The surface this nanobody covers is the exposed edge of a β-strand, together with the end of a helix and the loops nearby. It offers backbone groups for hydrogen bonding, hydrophobic side chains and a scattering of charges. It belongs to a spider protein, the retrovirus-related Pol polyprotein from transposon TNT 1-94-like beta-barrel domain-containing protein of Araneus ventricosus.

The target sequence: MSAIYASALYADSDETEWIIDTAATDHFCNKKELFQNYKELKNKSATLGEGNTVICGIGNAVLEIDRNGEKSRLILLNDLHAPHMRRNLISGRLIDKAGLTAVRRNKKINVNYPSGDEMFIAYLKNNFYVLQAKVLKSSSSNL

The starting nanobody: QVQLQESGGGLVQPGGSLRLSCAASGTIIRTRSLGWYRQAPGKERELVASISPDGAILYAESVEGRFTISRDNVKNTLYLQMNSLKPEDTAMYYCRDLTTGSWGQGTQVTVSS

A model of the two together, with the target as the first chain:
Amino acid sequence: MSAIYASALYADSDETEWIIDTAATDHFCNKKELFQNYKELKNKSATLGEGNTVICGIGNAVLEIDRNGEKSRLILLNDLHAPHMRRNLISGRLIDKAGLTAVRRNKKINVNYPSGDEMFIAYLKNNFYVLQAKVLKSSSSNL
Amino acid sequence: QVQLQESGGGLVQPGGSLRLSCAASGTIIRTRSLGWYRQAPGKERELVASISPDGAILYAESVEGRFTISRDNVKNTLYLQMNSLKPEDTAMYYCRDLTTGSWGQGTQVTVSS
Repeated sequence: MSAIYASALYADSDETEWIIDTAATDHFCNKKELFQNYKELKNKSATLGEGNTVICGIGNAVLEIDRNGEKSRLILLNDLHAPHMRRNLISGRLIDKAGLTAVRRNKKINVNYPSGDEMFIAYLKNNFYVLQAKVLKSSSSNL
Repeated sequence: QVQLQESGGGLVQPGGSLRLSCAASGTIIRTRSLGWYRQAPGKERELVASISPDGAILYAESVEGRFTISRDNVKNTLYLQMNSLKPEDTAMYYCRDLTTGSWGQGTQVTVSS
């Protein structure tokens, strides 16, 4: 079952919201500007919930997030670019496959390494567990 | 038993580069999360970069764009390429197995004129 739900989320800020989706097999990002090492894909689609969406490319999505009050750069590998999706998805299946732990407590999901070190936290917002990230506008020339 | 051995530290001028290596034994790194941490004098140990299998890479903002974490699964070795080094990067650098929490012994990086 797709985790695509109606949402009141704002689309026009320089912030992006990433929903942890336990049913998603891949990470999905609707903003091409977040990608590095982007490769175009043709004639590709993905089935999400009740319908298909176009997949225009694949690459590494670069997110600026807060970790315990400090900024960090999280790079999600092999994201699918789905420009027509209303929101971005972090695959719970890929979190599990990577050996990360996800602990749901107190209106949040802590995604940690098995050692207990924090990777990121997603907070409950409008019935979804959401990681807030900023759109990076600087050049990728350093990558 | 997992053993981690760092190497590649040293003295370097500002703007220079170093490549740190972390050779792992007693485990296969391909399926593990691994990271580099550093500890400057008088400060707590802090995350520099981490890499997960098939998942994600995390960088501290202070090193983003200058440092690159990577791994070589054939050599069973984790790397940290450190470019555009600054005096503020002076620290003991540690490799960590983020699956078990094990630490290496560390390698010193000193950035000084």

Structures and outcomes alike are computed, with nothing measured at the bench. Residues are numbered sequentially along each chain, not by an antibody scheme.

At the start, the binder's CDR2 lies along the strand edge, where Gly55, Ile57 and Tyr59 make backbone hydrogen bonds with target Leu77, Ile75 and Arg73. CDR3 meets the target's stretch from Tyr113 to Asp117. Each candidate mutates the working design, the best binder so far, and is compared with it.

What happens when Leu58→Ile, Tyr59→Phe and Thr99→Val are made together? Predicted affinity is much lower. The original residues rest against target Arg67 and Leu74, Ile75, and Pro114, respectively. Each mutation looks conservative, yet the candidate cannot be placed reliably on the target, so there are no new contacts to interpret.

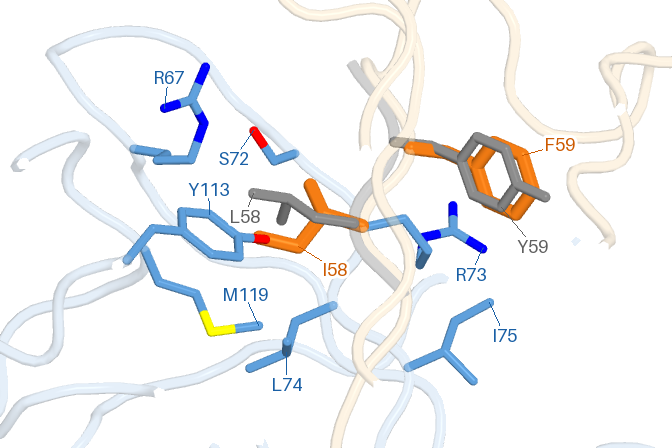
Leu58→Ile and Tyr59→Phe near target Arg67, Leu74 and Ile75, with old side chains gray, new ones orange and target residues blue. Each close-up shows one of several predicted models, with close polar atoms joined by dashes; only those that persist from model to model count as bonds in the text.

How does Leu58→Ile fare alone? It too gives much lower predicted affinity and an uncertain placement. Isoleucine branches closer to the backbone than leucine, which may disturb the fit against target Arg67 and Leu74 in this version of CDR2.

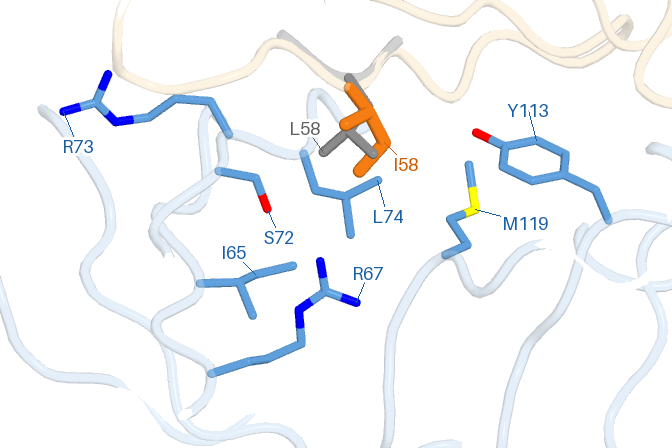
Leu58→Ile beside target Arg67, Leu74 and Met119.

What about Pro53→Leu, Tyr59→Asn and Leu98→Val? Predicted affinity is far lower, and no dependable complex emerges. Binder Pro53 normally touches target Ala98, binder Tyr59 covers target Ile75, and binder Leu98 lies against target Tyr113 and Asp117. Disturbing any of these could be responsible.

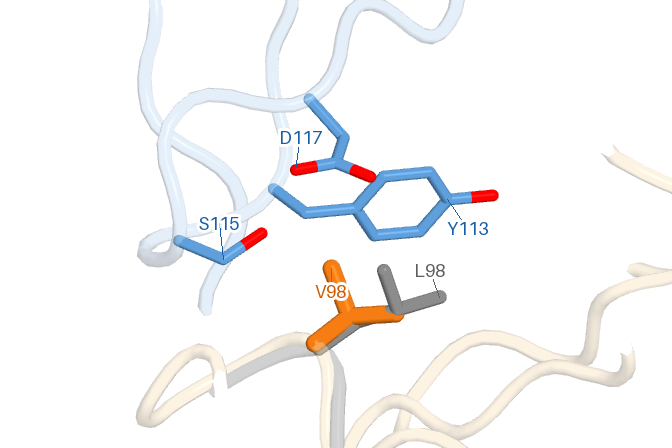
Leu98→Val, overlaid on the working design's pose, near target Tyr113, Ser115 and Asp117.

What does Leu98→Thr do? It leaves predicted affinity much lower, with the binding geometry unresolved. Besides its packing, the leucine hydrogen-bonds through the backbone with target Ser115. A shorter, polar threonine probably covers target Tyr113 less well and may unsettle those bonds.

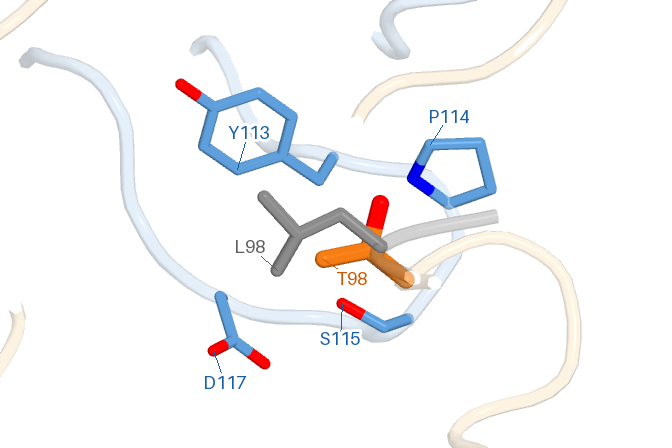
Leu98→Thr, overlaid on the working design's pose, near target Tyr113, Pro114, Ser115 and Asp117.

How does the binder respond to Pro53→Ser? Its predicted affinity is far lower, and its position on the target becomes uncertain. Proline restrains the loop and presents a nonpolar surface to target Ala98, and small, polar serine may offer nothing to make up for that.

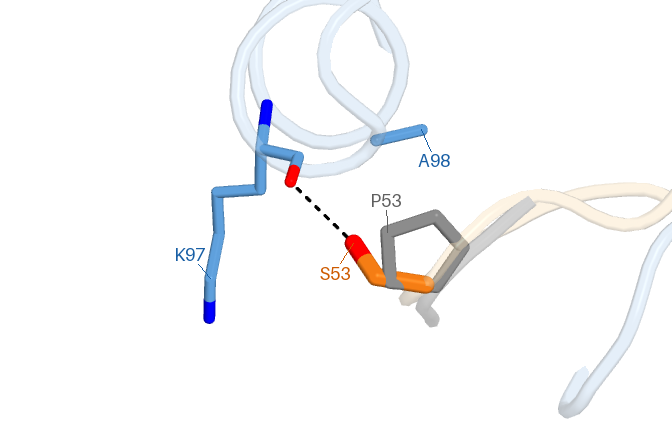
Pro53→Ser next to target Lys97 and Ala98.

What comes of an aromatic ring, through Leu58→Phe? Much lower predicted affinity is the result. The ring may fit poorly where leucine meets target Arg67 and Leu74, although without a trustworthy model of the complex this is only a guess.

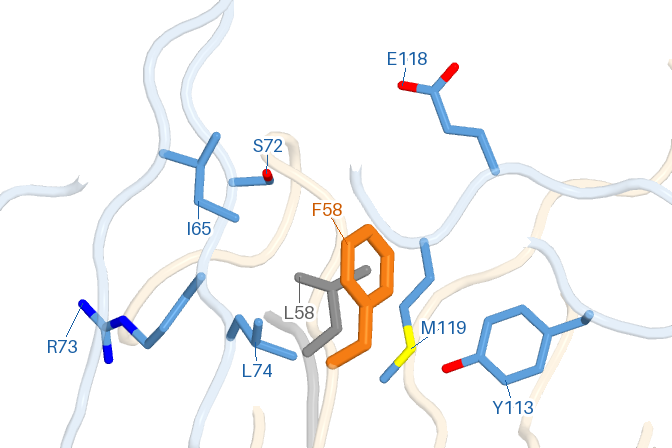
Leu58→Phe among target Leu74, Tyr113 and Met119.

Where do Ser52→Gln, Pro53→Arg and Thr99→Glu lead? Predicted affinity is lower. Binder Ser52 only grazes target Ala98, whereas glutamine hydrogen-bonds to target Tyr113 and lies against it and Met119. The arginine touches target Ala98 and Gly99, while the glutamate loses most of threonine's contact with target Pro114. That loss, or a negative charge near target Asp117, may outweigh the added contacts, but the three effects cannot be separated.

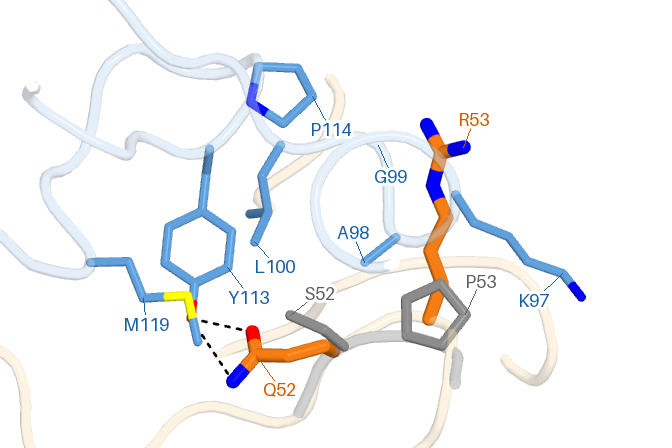
Ser52→Gln and Pro53→Arg with target Ala98, Gly99, Tyr113 and Met119.

And if the mutations are Pro53→Ile, Ala56→Leu and Arg96→Asn? Predicted affinity comes out much lower, so the starting sequence remains the working design. Asparagine cannot keep arginine's salt bridge to target Asp117. However, the proline by target Ala98 also goes, the alanine skimming the target strand grows, and no reliable structure shows which matters.

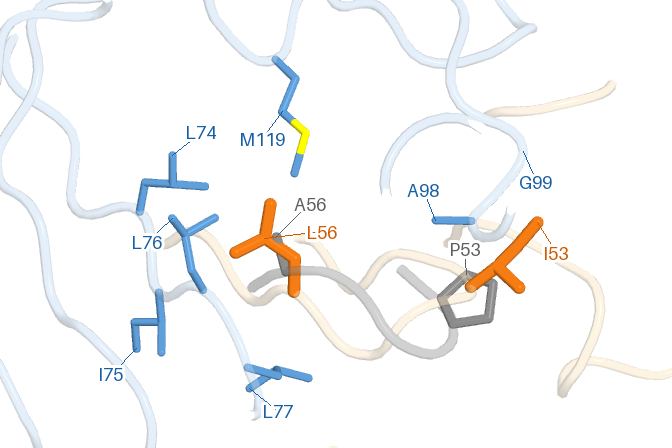
Ala56→Leu and Pro53→Ile, overlaid on the working design's pose, near target Leu74, Leu76 and Ala98.

What follows from Ser33→Asn, Asp54→Gly and Leu58→Ile? Predicted affinity is higher, and all three enter the working design. Binder Asn33 keeps serine's contact with target Tyr113 and adds a hydrogen bond to the backbone of target Ala98. Binder Asp54 scarcely reaches target Lys97, and the glycine makes no lasting contact, though it may ease the CDR2 turn. Binder Ile58 retains target Arg67 and Leu74 and adds Met119. Since Leu58→Ile alone is strongly unfavorable, the gain presumably depends on one or both of its companions.

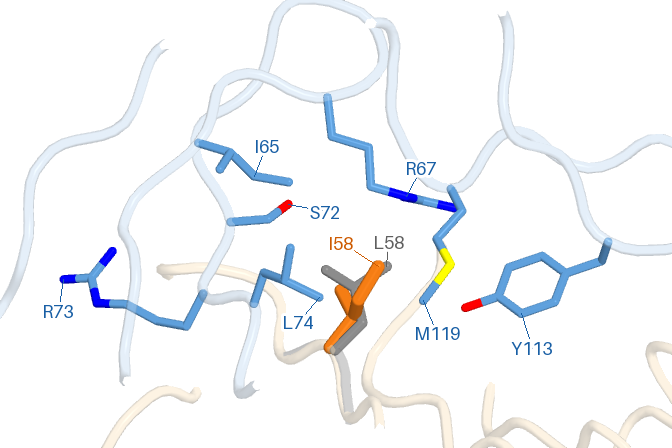
Leu58→Ile with target Arg67, Leu74, Tyr113 and Met119.

On this background, what is the effect of Pro53→Gln? The candidate has lower predicted affinity. Glutamine still touches target Ala98 and adds a hydrogen bond to the backbone of target Lys97. Elsewhere, binder Ser50 settles against target Tyr113, and binder Glu61 is no longer close to the like charge of target Glu64. These contacts do not explain the decline; losing proline's rigidity may contribute.

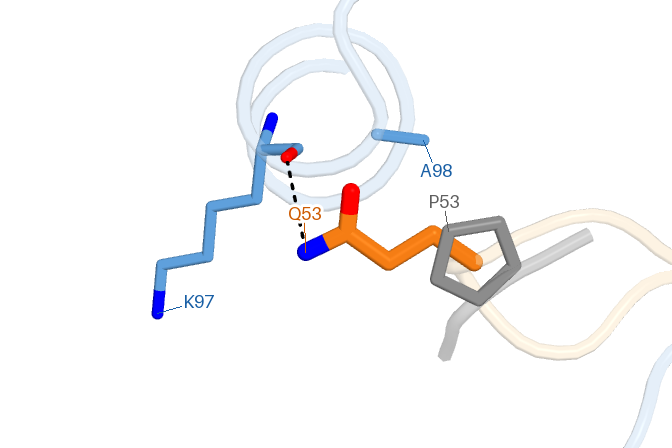
Pro53→Gln beside target Lys97 and Ala98.

How do Ser52→Arg, Pro53→Phe and Gly101→Ser turn out? They make predicted affinity far lower, leaving no credible bound arrangement. Binder Ser52 lightly brushes target Ala98, Leu100, Tyr113 and Met119, a largely nonpolar setting that may not suit arginine. The replacements by target Ala98 and Ser115 could also play a part.

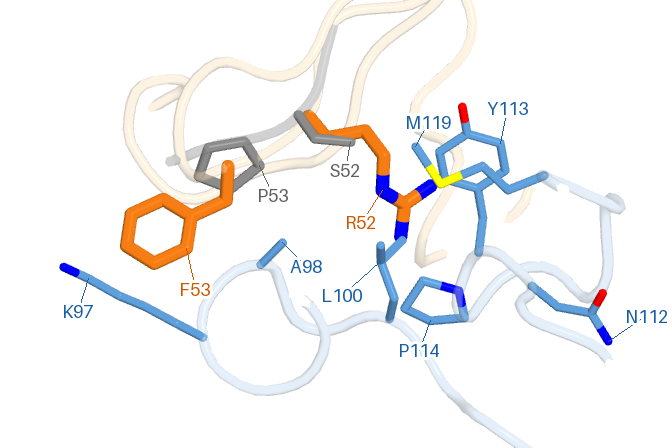
Pro53→Phe and Ser52→Arg, overlaid on the working design's pose, near target Ala98, Leu100 and Tyr113.

What should we expect of Asn33→Val, Leu98→Tyr and Thr99→Ser? Here predicted affinity is much lower. Valine touches target Leu100, Tyr113 and Pro114 but cannot make asparagine's hydrogen bond. The new tyrosine lies against target Tyr113 and Pro114 without leucine's bonds to Ser115 or contact with Asp117, and binder Tyr37 also loses its bond to that aspartate. Serine, like the threonine in this working design, hardly reaches target Pro114. Together, the mutations seem to trade well-placed hydrogen bonds for less useful packing.

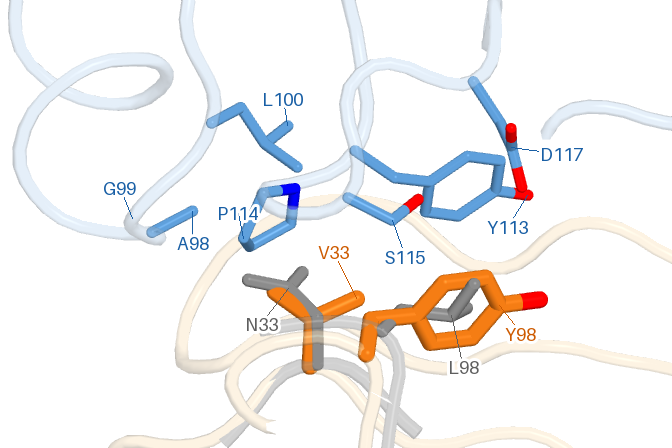
Asn33→Val and Leu98→Tyr with target Ala98, Tyr113, Ser115 and Asp117.

Does Pro53→Tyr make a difference? Predicted affinity is about the same, and proline stays. The ring lies against target Lys97 as well as Ala98, and binder Glu61 again parts from target Glu64. The broader packing may just repay the loss of proline's restraint.

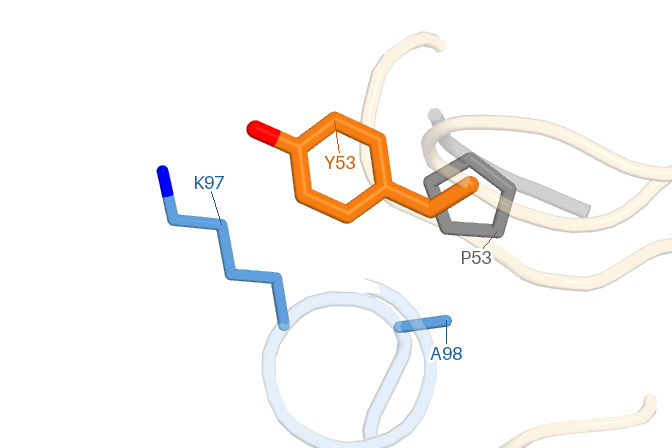
Pro53→Tyr alongside target Lys97 and Ala98.

What does one added methyl group, Gly55→Ala, do? It gives higher predicted affinity and joins the working design. Alanine preserves glycine's backbone pairing with target Leu77, gains a backbone hydrogen bond to target His27 and nestles against target Leu94. Binder Ser50 now leans on target Tyr113, while binder Pro53 loses its packing with target Ala98. The methyl plausibly fills a small hydrophobic gap without disturbing the strand pairing.

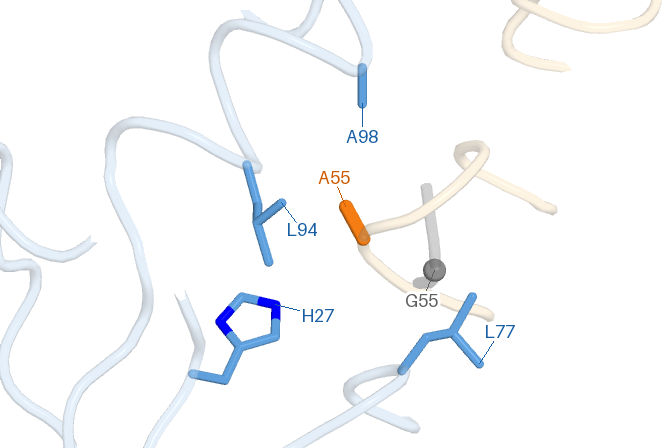
Gly55→Ala among target His27, Leu77, Leu94 and Ala98.

And next door, what of Ala56→Phe? Predicted affinity is essentially unchanged, so alanine is kept. Where alanine only skims the surface, the ring reaches target His27, Leu74, Leu76, Ile90, Ile95, Leu100, Met119 and Phe120, while binder Ser50 stops packing against target Tyr113. The contacts do not explain why so much hydrophobic packing brings no gain, though making room for the ring may carry a cost.

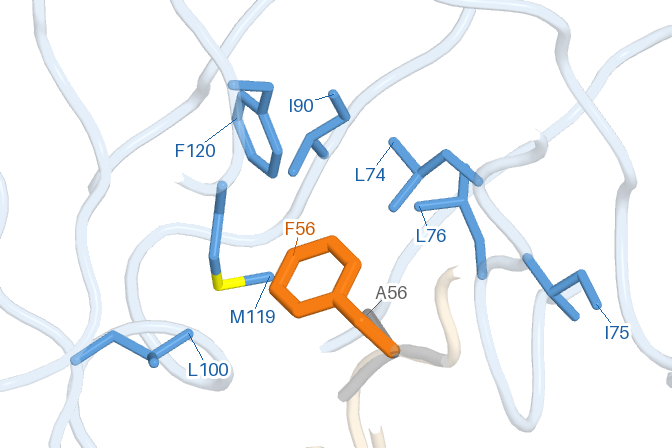
Ala56→Phe among target Leu74, Leu76, Ile90, Leu100, Met119 and Phe120.

The best design overall carries Ser33→Asn, Asp54→Gly, Gly55→Ala and Leu58→Ile, and its predicted affinity is much higher than at the start, with a confidently modelled interface.

Its sequence: QVQLQESGGGLVQPGGSLRLSCAASGTIIRTRNLGWYRQAPGKERELVASISPGAAIIYAESVEGRFTISRDNVKNTLYLQMNSLKPEDTAMYYCRDLTTGSWGQGTQVTVSS

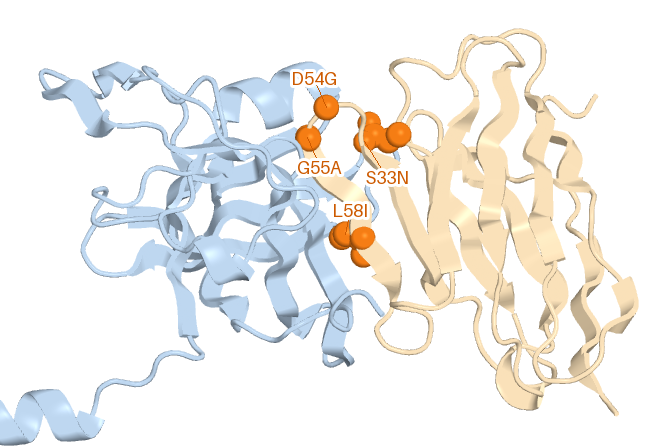
The whole final complex, with the target pale blue, the binder pale orange and side chains that differ from the start as orange spheres.

So what does this target want? The predictions favor a CDR2 whose backbone at positions 55, 57 and 59 pairs with target Leu77, Ile75 and Arg73, with alanine at 55 reaching target Leu94. They favor binder Asn33, Gly54 and Ile58 as a set, supplying a hydrogen bond, a flexible turn and aliphatic packing. On the other side, they favor binder Leu98 against target Tyr113 and bonded to Ser115, while binder Tyr37 and Arg96 hold target Asp117.

They disfavor threonine at binder position 98, serine or glutamine at 53, and, in the starting background, a lone change to isoleucine or phenylalanine at 58. Larger side chains at binder position 52 are suspect, though tried only in combination. Tyrosine at 53 and phenylalanine at 56 are tolerated, but their extra contacts bring no higher predicted affinity.